Variants of a minibinder against a DUF1573 domain-containing protein

The target is a DUF1573 domain-containing protein from Flavobacteriales.

Target sequence: MKKLMFVGAFALGFSSLFAQTLSLEKEEIQFGNIKLNTDVTSKIKVTNTGDKPLILKSVVGSCGCTAPEYPKTPIAPGASADITIKYSSGAVAGDFNKSVTITSNDPASSRKIFRVKGKAQ

Starting binder sequence: GYLKRELKRSVKQAERLVRILEKAAKKRSGKQREDINEITTILKMIIEVAKEELEKPEDDEEYFEQITDQLQDLMMEGIALLQQ

A model of the two together, with the target as the first chain:
């Protein structure tokens, strides 16, 4: 192990090129102004910029008003897939800023968060 | 525990099915061959993920179950393609 660590340390400088890597297109979905009691839908792209299969283990909104749909099958190296967000505004007017947490098998960053923003009126 | 053993069993079953699918694809052409190759590619990726997860010192039982369910669903699709 220790002798291989010297080689492994050099290889670790390149190890990010040989692992699954989750890249988000953007850090938020902006719905703008939406009506009360309305469902709106938008997408955010996830790209696997790594060399191994990427799996989205879970995609969870901070509340039931934010309903994610996401691919359960692996995202191949270099491939992209969409996470679809349905936001339900309910009866309460005001600004909203909800989080969505993506958990994946990306070894460097197993959790990524993006925001779902807008104003219900 | 039980979920880890089940995942290991499902991986072995999936590996056997991949070999069968690869042989079957060679005997087919067109859409049938494309469909078999697609399922085979997805199965191979999930097998890779499963083996990586099983090698970790800590067991993530919920994730083992998730991977097992995915493997079983895809194996059912693969078997259906063989029967066309």
């Amino acid at each position: 192990m220790k002798k291989l660590m010297f080689v492994g340390a050099f290889a670790l400088g390149f190890s990010s090129l040989f692992a699954q890597t989750l890249s988000l297109e953007k850090e938020e979905i902006q719905f703008g102004n939406i009506k009360l009691n309305t469902d709106v839908t938008s997408k955010i792209k996830v790209t696997n910029t790594g060399d191994k299969p990427l799996i989205l283990k879970s995609v969870v909104g901070s509340c039931g008003c934010t309903a994610p749909e996401y691919p359960k099958t692996p995202i191949a190296p270099g491939a992209s897939a969409d996470i679809t967000i349905k936001y339900s505004s309910g009866a309460v007017a005001g600004d909203f800023n909800k989080s969505v947490t993506i958990t994946s098998n990306d070894p460097a960053s197993s959790r990524k968060i993006f925001r779902v923003k807008g104003k219900a009126q | 525990g039980y979920l880890k053993r089940e995942l290991k069993r499902s991986v072995k079953q999936a590996e056997r099915l991949v070999r069968i699918l690869e042989k079957a694809a060679k005997k087919r052409s067109g859409k049938q061959r494309e469909d078999i190759n697609e399922i085979t590619t997805i199965l191979k990726m999930i097998i890779e993920v499963a083996k990586e997860e099983l090698e970790k010192p800590e067991d993530d039982e919920e994730y083992f179950e998730q991977i097992t369910d995915q493997l079983q669903d895809l194996m059912m699709e693969g078997i259906a393609l063989l029967q066309q």

All structures and effects on binding described here are computed predictions, not measurements.

Problem: Does M45I, in the binder's second helix, do anything to binding at all?

Solution: Yes, it is predicted to weaken it. M45 lies against the target's loop residues P53, P74 and A76, and with isoleucine the binder cannot be placed reliably. A long, flexible methionine probably spans this surface better than a shorter, branched side chain. The starting design remains the parent sequence, the best so far, on which the next trial builds.

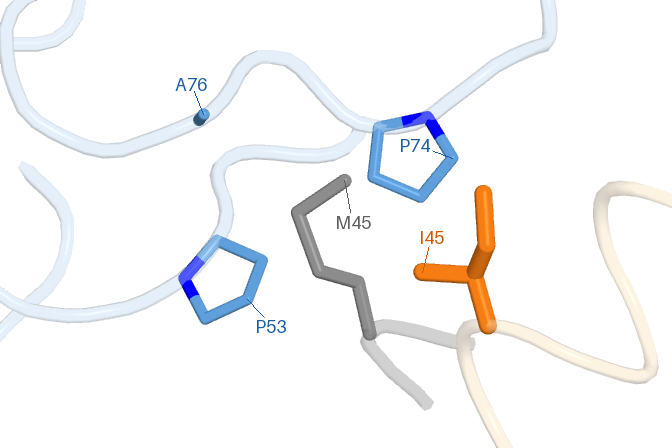
M45I beside target P53, P74 and A76, with the old side chain in gray, the new one in orange and target residues in blue. The close-ups each come from a single predicted structure, whose polar contacts are dashed; a bond that most other predictions lack is treated as absent in the text.

Problem: After Q66G, in the third helix, does the binder bind the target more or less avidly?

Solution: Less avidly, the prediction suggests. Q66 hydrogen-bonds to the backbone of K57, in a target strand, whereas the glycine variant has no dependable bound arrangement. Glycine has no side chain to reach the strand and tends to loosen helices, and either could explain the loss. Q66 stays.

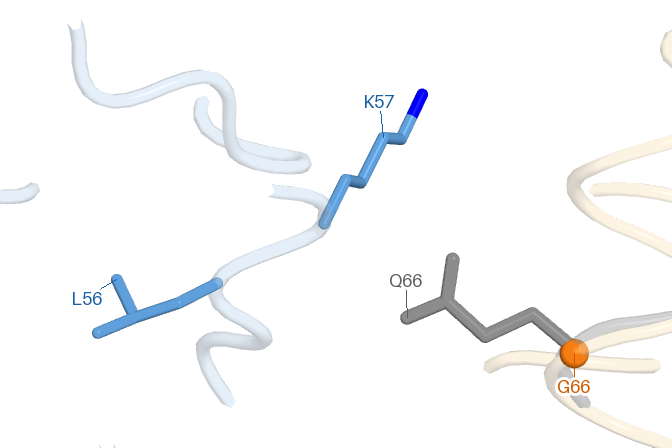
Q66G laid onto the parent sequence's pose, with target L56 and K57.

Problem: How does Q70R, one turn farther along the third helix, look for binding?

Solution: Very promising: predicted binding improves greatly. Q70 hydrogen-bonds to the backbone of target K72. Arginine keeps that link, adds one to the backbone of target L56, and rests against K72. Its length and several hydrogen-bond donors seem to let it bridge two target loops. Elsewhere, binder E52 gains a salt bridge with target K52. Q70R joins the parent sequence.

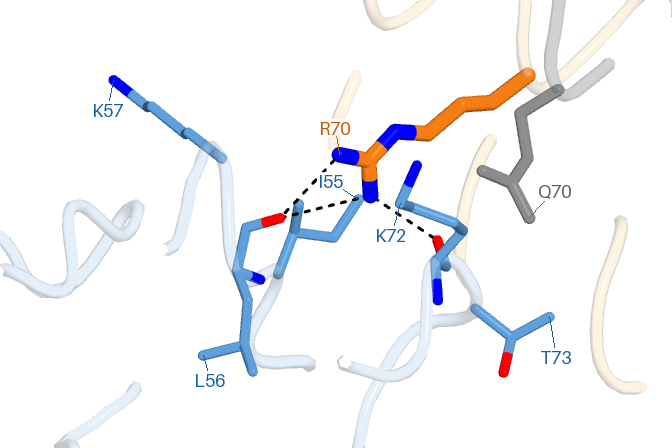
Q70R with target I55, L56, K57, K72 and T73.

Problem: Does Q66Y, an aromatic substitution in the third helix, do anything to binding?

Solution: Not really, it is predicted to be neutral. Glutamine touches target K57 and bonds to its backbone; tyrosine lies against target I55 and K57 and bonds to the backbone of L56. However, although binder Y63 gains contact with I55, binder V49 loses it, and R70 loses both backbone hydrogen bonds. The gains and losses may cancel, and the mutation is not carried forward.

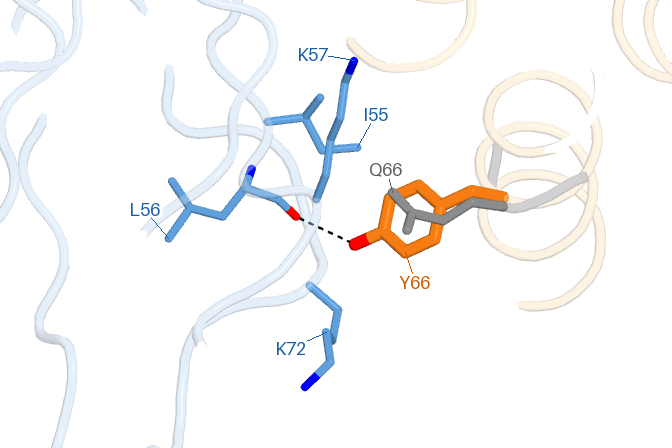
Q66Y with target I55, L56, K57 and K72.

Problem: After E48F, in the second helix, is the target bound more or less avidly?

Solution: Less avidly, by the computed result. E48 leans on target P53. Phenylalanine touches both P53 and K52, and binder R70 gains contact with target I55, but the salt bridge from binder E52 to target K52 disappears. Replacing an acid with a bulky, nonpolar ring beside a lysine may cost more than the extra packing returns. E48 is retained.

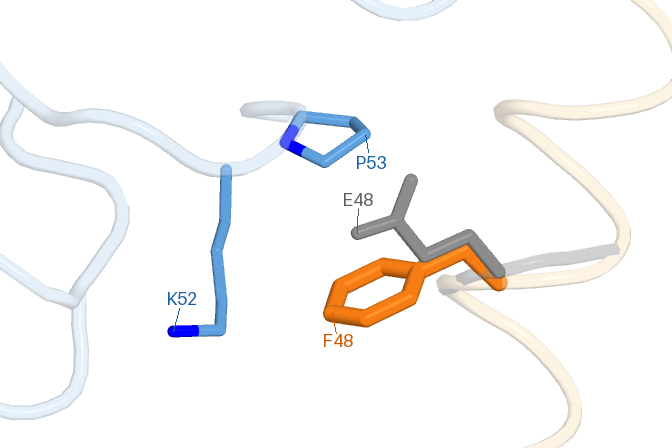
E48F with target K52 and P53.

Problem: How does E52K, a charge reversal in the binder's second helix, look for binding?

Solution: Very poor; predicted binding deteriorates sharply. Binder E52 hydrogen-bonds to target Q20 and pairs with the target's K52, which happens to share its number. After the mutation, no reliable complex emerges. Beyond removing those interactions, the change would bring two positive charges together, so repulsion is a plausible cause. The parent sequence is unchanged.

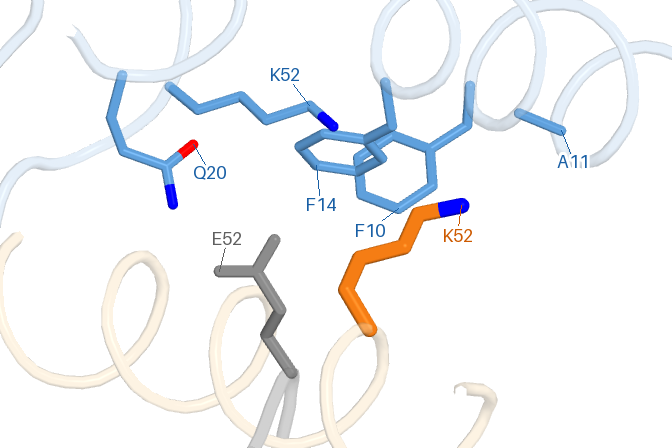
Binder mutation E52K with target F10, A11, F14, Q20 and K52.

Problem: Does V49Y, in the second helix, affect binding at all?

Solution: Yes, it is predicted to weaken it severely. V49 makes a hydrophobic contact with target I55, and with tyrosine the binder's placement becomes uncertain. The site seems fitted to a small nonpolar group, with little room for a large ring and its hydroxyl. Valine stays.

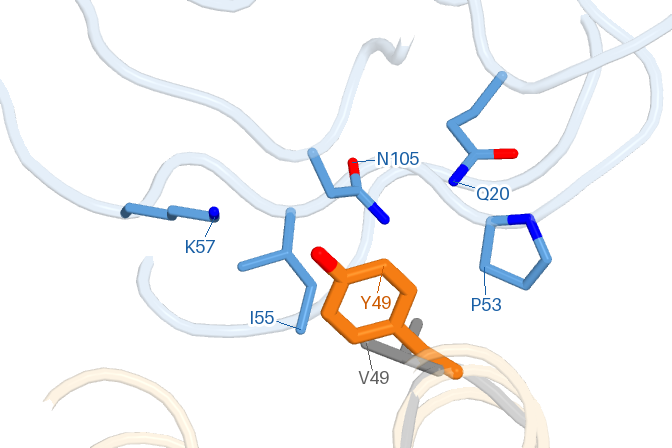
V49Y laid onto the parent sequence's pose, with target Q20, P53, I55, K57 and N105.

Problem: After Y63Q, in the third helix, does the binder hold the target more or less avidly?

Solution: Far less avidly, according to the prediction. Y63 rests against target K57, while the glutamine variant finds no convincing way to dock. An aromatic ring offers a broad face to the hydrocarbon stem of a lysine, which a flexible, polar glutamine probably cannot match. The mutation is set aside.

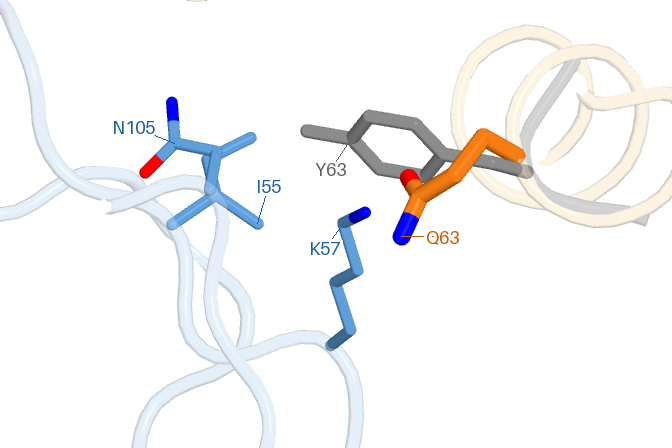
Y63Q laid onto the parent sequence's pose, with target I55, K57 and N105.

Problem: How does Y63F, at the same position, look for binding?

Solution: Promising: modelled binding improves. Where tyrosine contacts target K57, phenylalanine contacts I55, K57 and N105, and binder V49 now reaches target P53 as well. The two side chains differ only by a hydroxyl, which is costly to bury without a partner, so its removal may let the ring settle more closely. Y63F joins Q70R in the parent sequence.

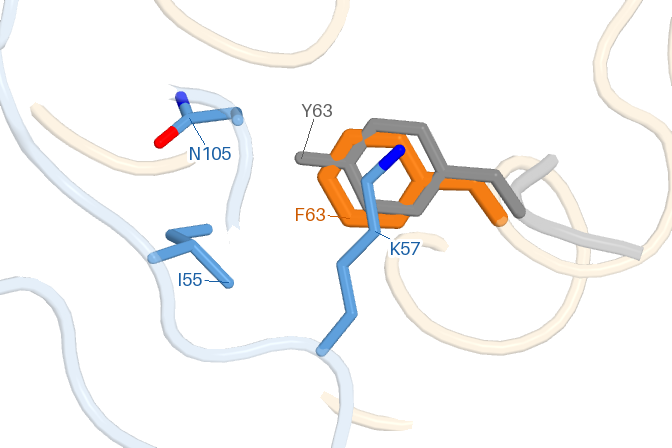
Y63F with target I55, K57 and N105.

Problem: Does I42E, in the second helix, do anything to binding?

Solution: Yes, it greatly weakens predicted binding. Isoleucine and glutamate both touch target T73, although binder V49 loses its contact with target P53. That modest change hardly accounts for so large an effect. One possibility is that glutamate sheds water at the interface without finding a positive charge in return. I42 is kept.

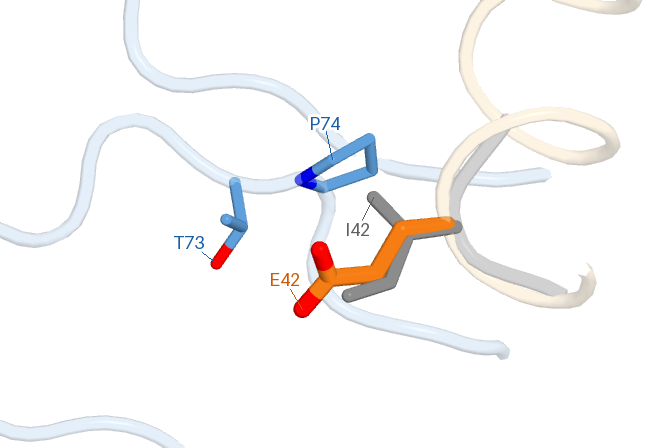
I42E with target T73 and P74.

Problem: After V49T, in the second helix, does the binder bind more or less avidly?

Solution: Much less avidly, it seems from the prediction. Valine contacts target P53 and I55, while threonine keeps only I55. The two are almost the same shape, but threonine has a hydroxyl in place of a methyl group. This suggests that the patch needs nonpolar character as well as a suitable size. The parent sequence keeps V49.

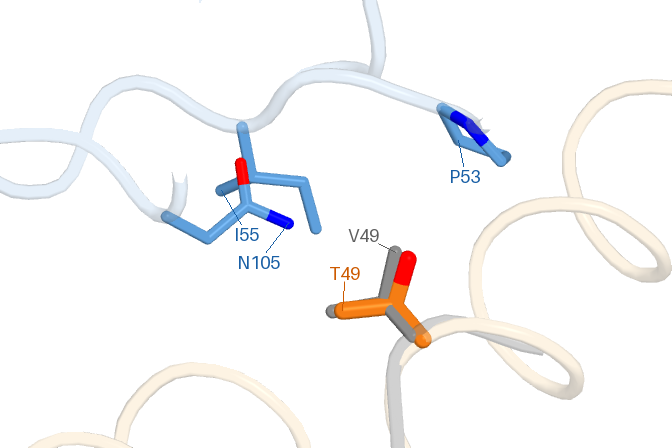
V49T with target P53, I55 and N105.

Problem: How does V49L, a nonpolar substitution at that position, look for binding?

Solution: Very poor; computed binding falls steeply. Valine's fit against target P53 and I55 gives way to a complex with no well-defined arrangement. Leucine is one carbon larger and branches farther from the backbone, which may crowd the site. Together with tyrosine and threonine, it points to a need for both compactness and hydrophobicity. Valine stays again.

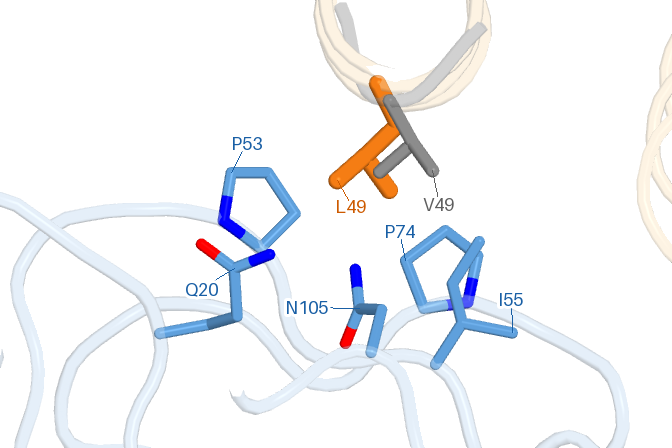
V49L with target Q20, P53, I55, P74 and N105.

Problem: Does M45I do anything to binding now that the parent sequence carries Q70R and Y63F?

Solution: Yes, it is predicted to weaken it, this time by a large margin. M45 still spans target P53, P74 and A76 from the second helix, and the isoleucine variant again cannot be positioned with confidence. The gains on the third helix apparently do not replace methionine's fit, and M45 remains.

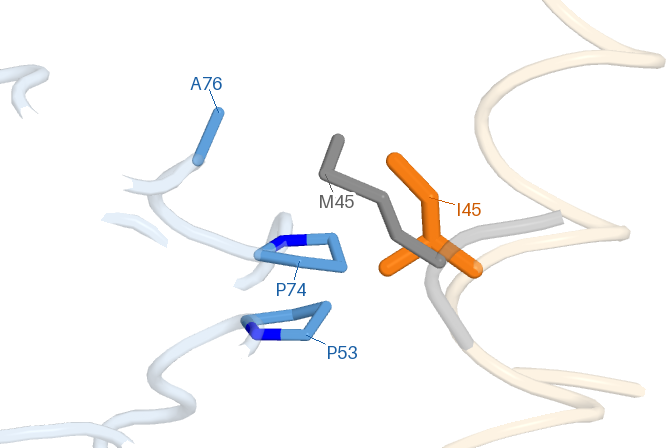
M45I in the updated parent sequence, with target P53, P74 and A76.

Problem: After R70I, in the third helix, is binding more or less avid?

Solution: Less avid, as modelled. Arginine hydrogen-bonds to the backbone of target L56 and K72, whereas isoleucine only grazes K72. Binder Q66 also shifts its backbone bond from target K57 to L56 and comes to rest against K57. That adjustment seems unable to make up for a side chain with neither arginine's reach nor its donors. R70 is retained.

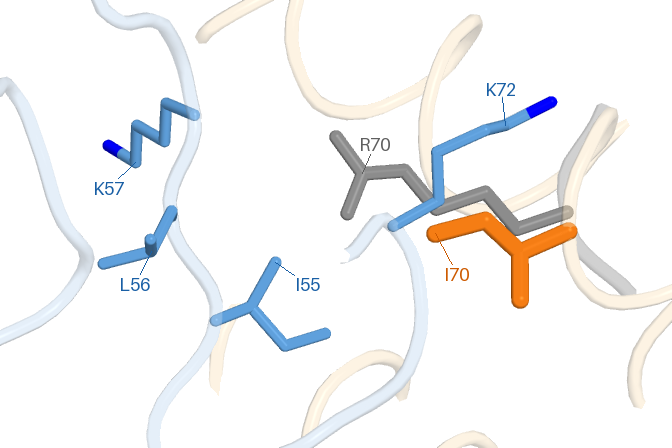
R70I with target I55, L56, K57 and K72.

Problem: How does F63M, also in the third helix, look for binding?

Solution: Very poor; binding is expected to deteriorate greatly. Methionine touches the same target residues as phenylalanine, I55, K57 and N105, so the contacts alone do not explain the result. A flat, rigid ring may cover this surface more fully and give up less freedom on binding than a flexible chain. F63 stays.

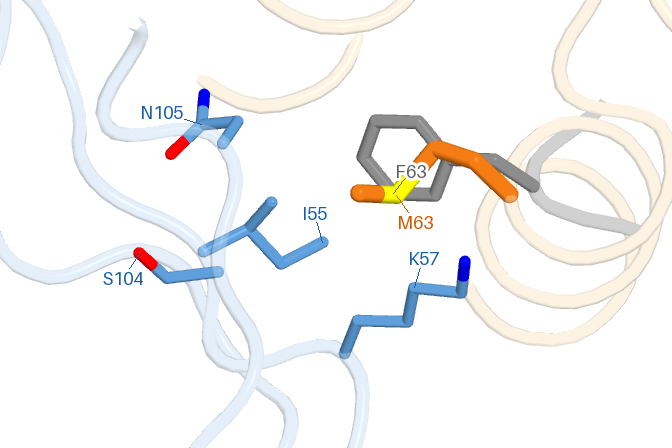
F63M with target I55, K57, S104 and N105.

Problem: Does I46Q, in the second helix, make any difference to binding?

Solution: Yes, predicted binding is far weaker. I46 sits against target P74, and the glutamine variant yields no trustworthy bound structure. The nonpolar ring of a proline offers an amide no hydrogen-bond partner, so a hydrophobic neighbor probably suits it better. The parent sequence keeps I46.

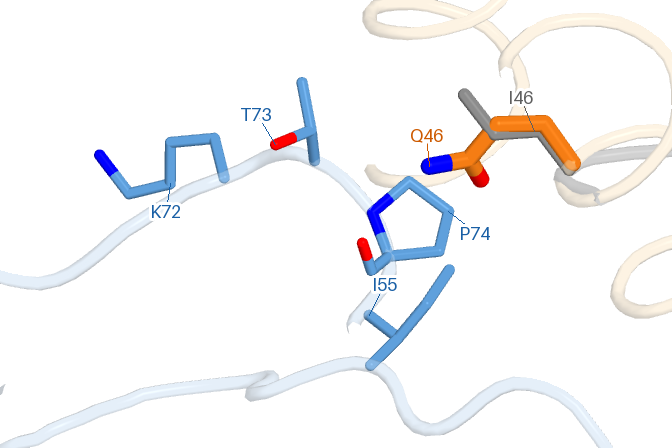
I46Q laid onto the parent sequence's pose, with target I55, K72, T73 and P74.

Problem: After E52V, in the second helix, does the binder bind the target more or less avidly?

Solution: Apparently neither; predicted binding looks about the same. Glutamate's hydrogen bond to target Q20 and salt bridge to target K52 are gone, and valine makes no lasting contact. Those interactions may contribute little overall, as is common when water competes for them. The predicted harm from E52K therefore more likely comes from the added positive charge. E52V is not carried forward.

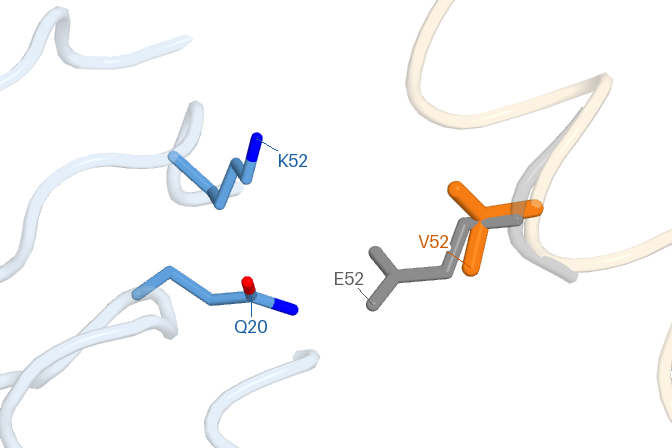
Binder mutation E52V with target Q20 and K52.

Problem: How does L74F, in the binder's third helix, look for binding?

Solution: Promising: predicted binding improves. L74 has no consistent contact with the target, whereas phenylalanine lies against target T73, and binder Q66 gains packing against target K57. The larger ring seems to close a gap that leucine leaves open. L74F enters the parent sequence.

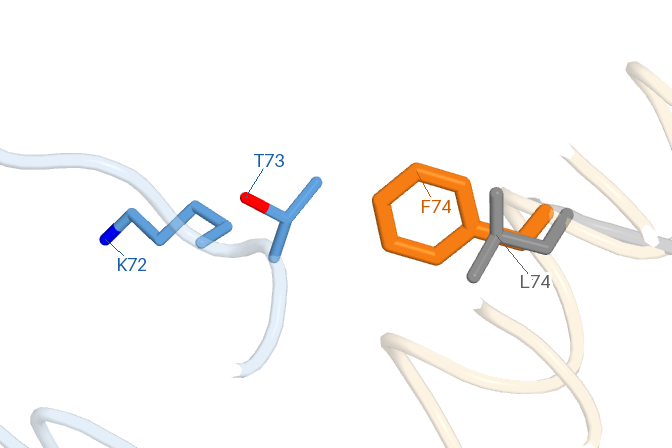
L74F with target K72 and T73.

The best design of the series carries Y63F, Q70R and L74F. It is predicted to bind far better than the starting design, and its confidently modelled interface also includes a salt bridge from binder loop residue D60 to target K57.

Final binder sequence: GYLKRELKRSVKQAERLVRILEKAAKKRSGKQREDINEITTILKMIIEVAKEELEKPEDDEEFFEQITDRLQDFMMEGIALLQQ

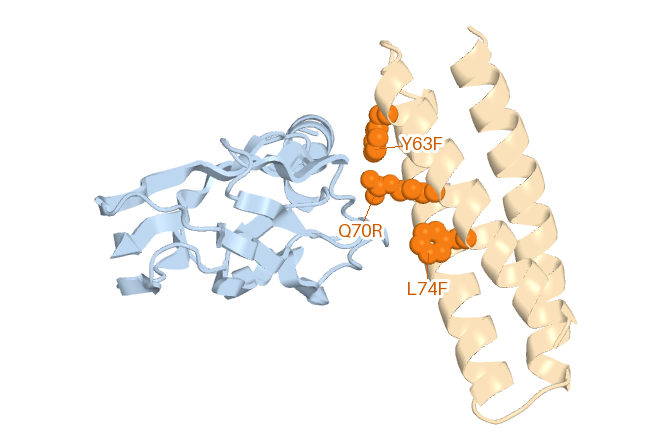
The whole final complex, with the target in pale blue, the binder in pale orange and the side chains that differ from the start as orange spheres.

Against this target, the predictions favor a closely fitted nonpolar face on the binder's second helix: I42 against target T73, a long, flexible M45 across P53, P74 and A76, I46 against P74, and a compact V49 against P53 and I55. On the third helix they favor a phenylalanine ring at 63 against target I55, K57 and N105, another at 74 against T73, and arginine at 70 to bond with the backbone of L56 and K72. Binder position 66 accepts glutamine or tyrosine, both of which reach the target backbone, while 52 accepts glutamate or valine.

The predictions disfavor charged or polar replacements at binder positions 42, 46 and 49, larger side chains at 49, isoleucine at 45 or 70, and loss of the ring at 63. They also count against glycine at 66 and, near the target's K52, against phenylalanine at binder position 48 or lysine at binder position 52.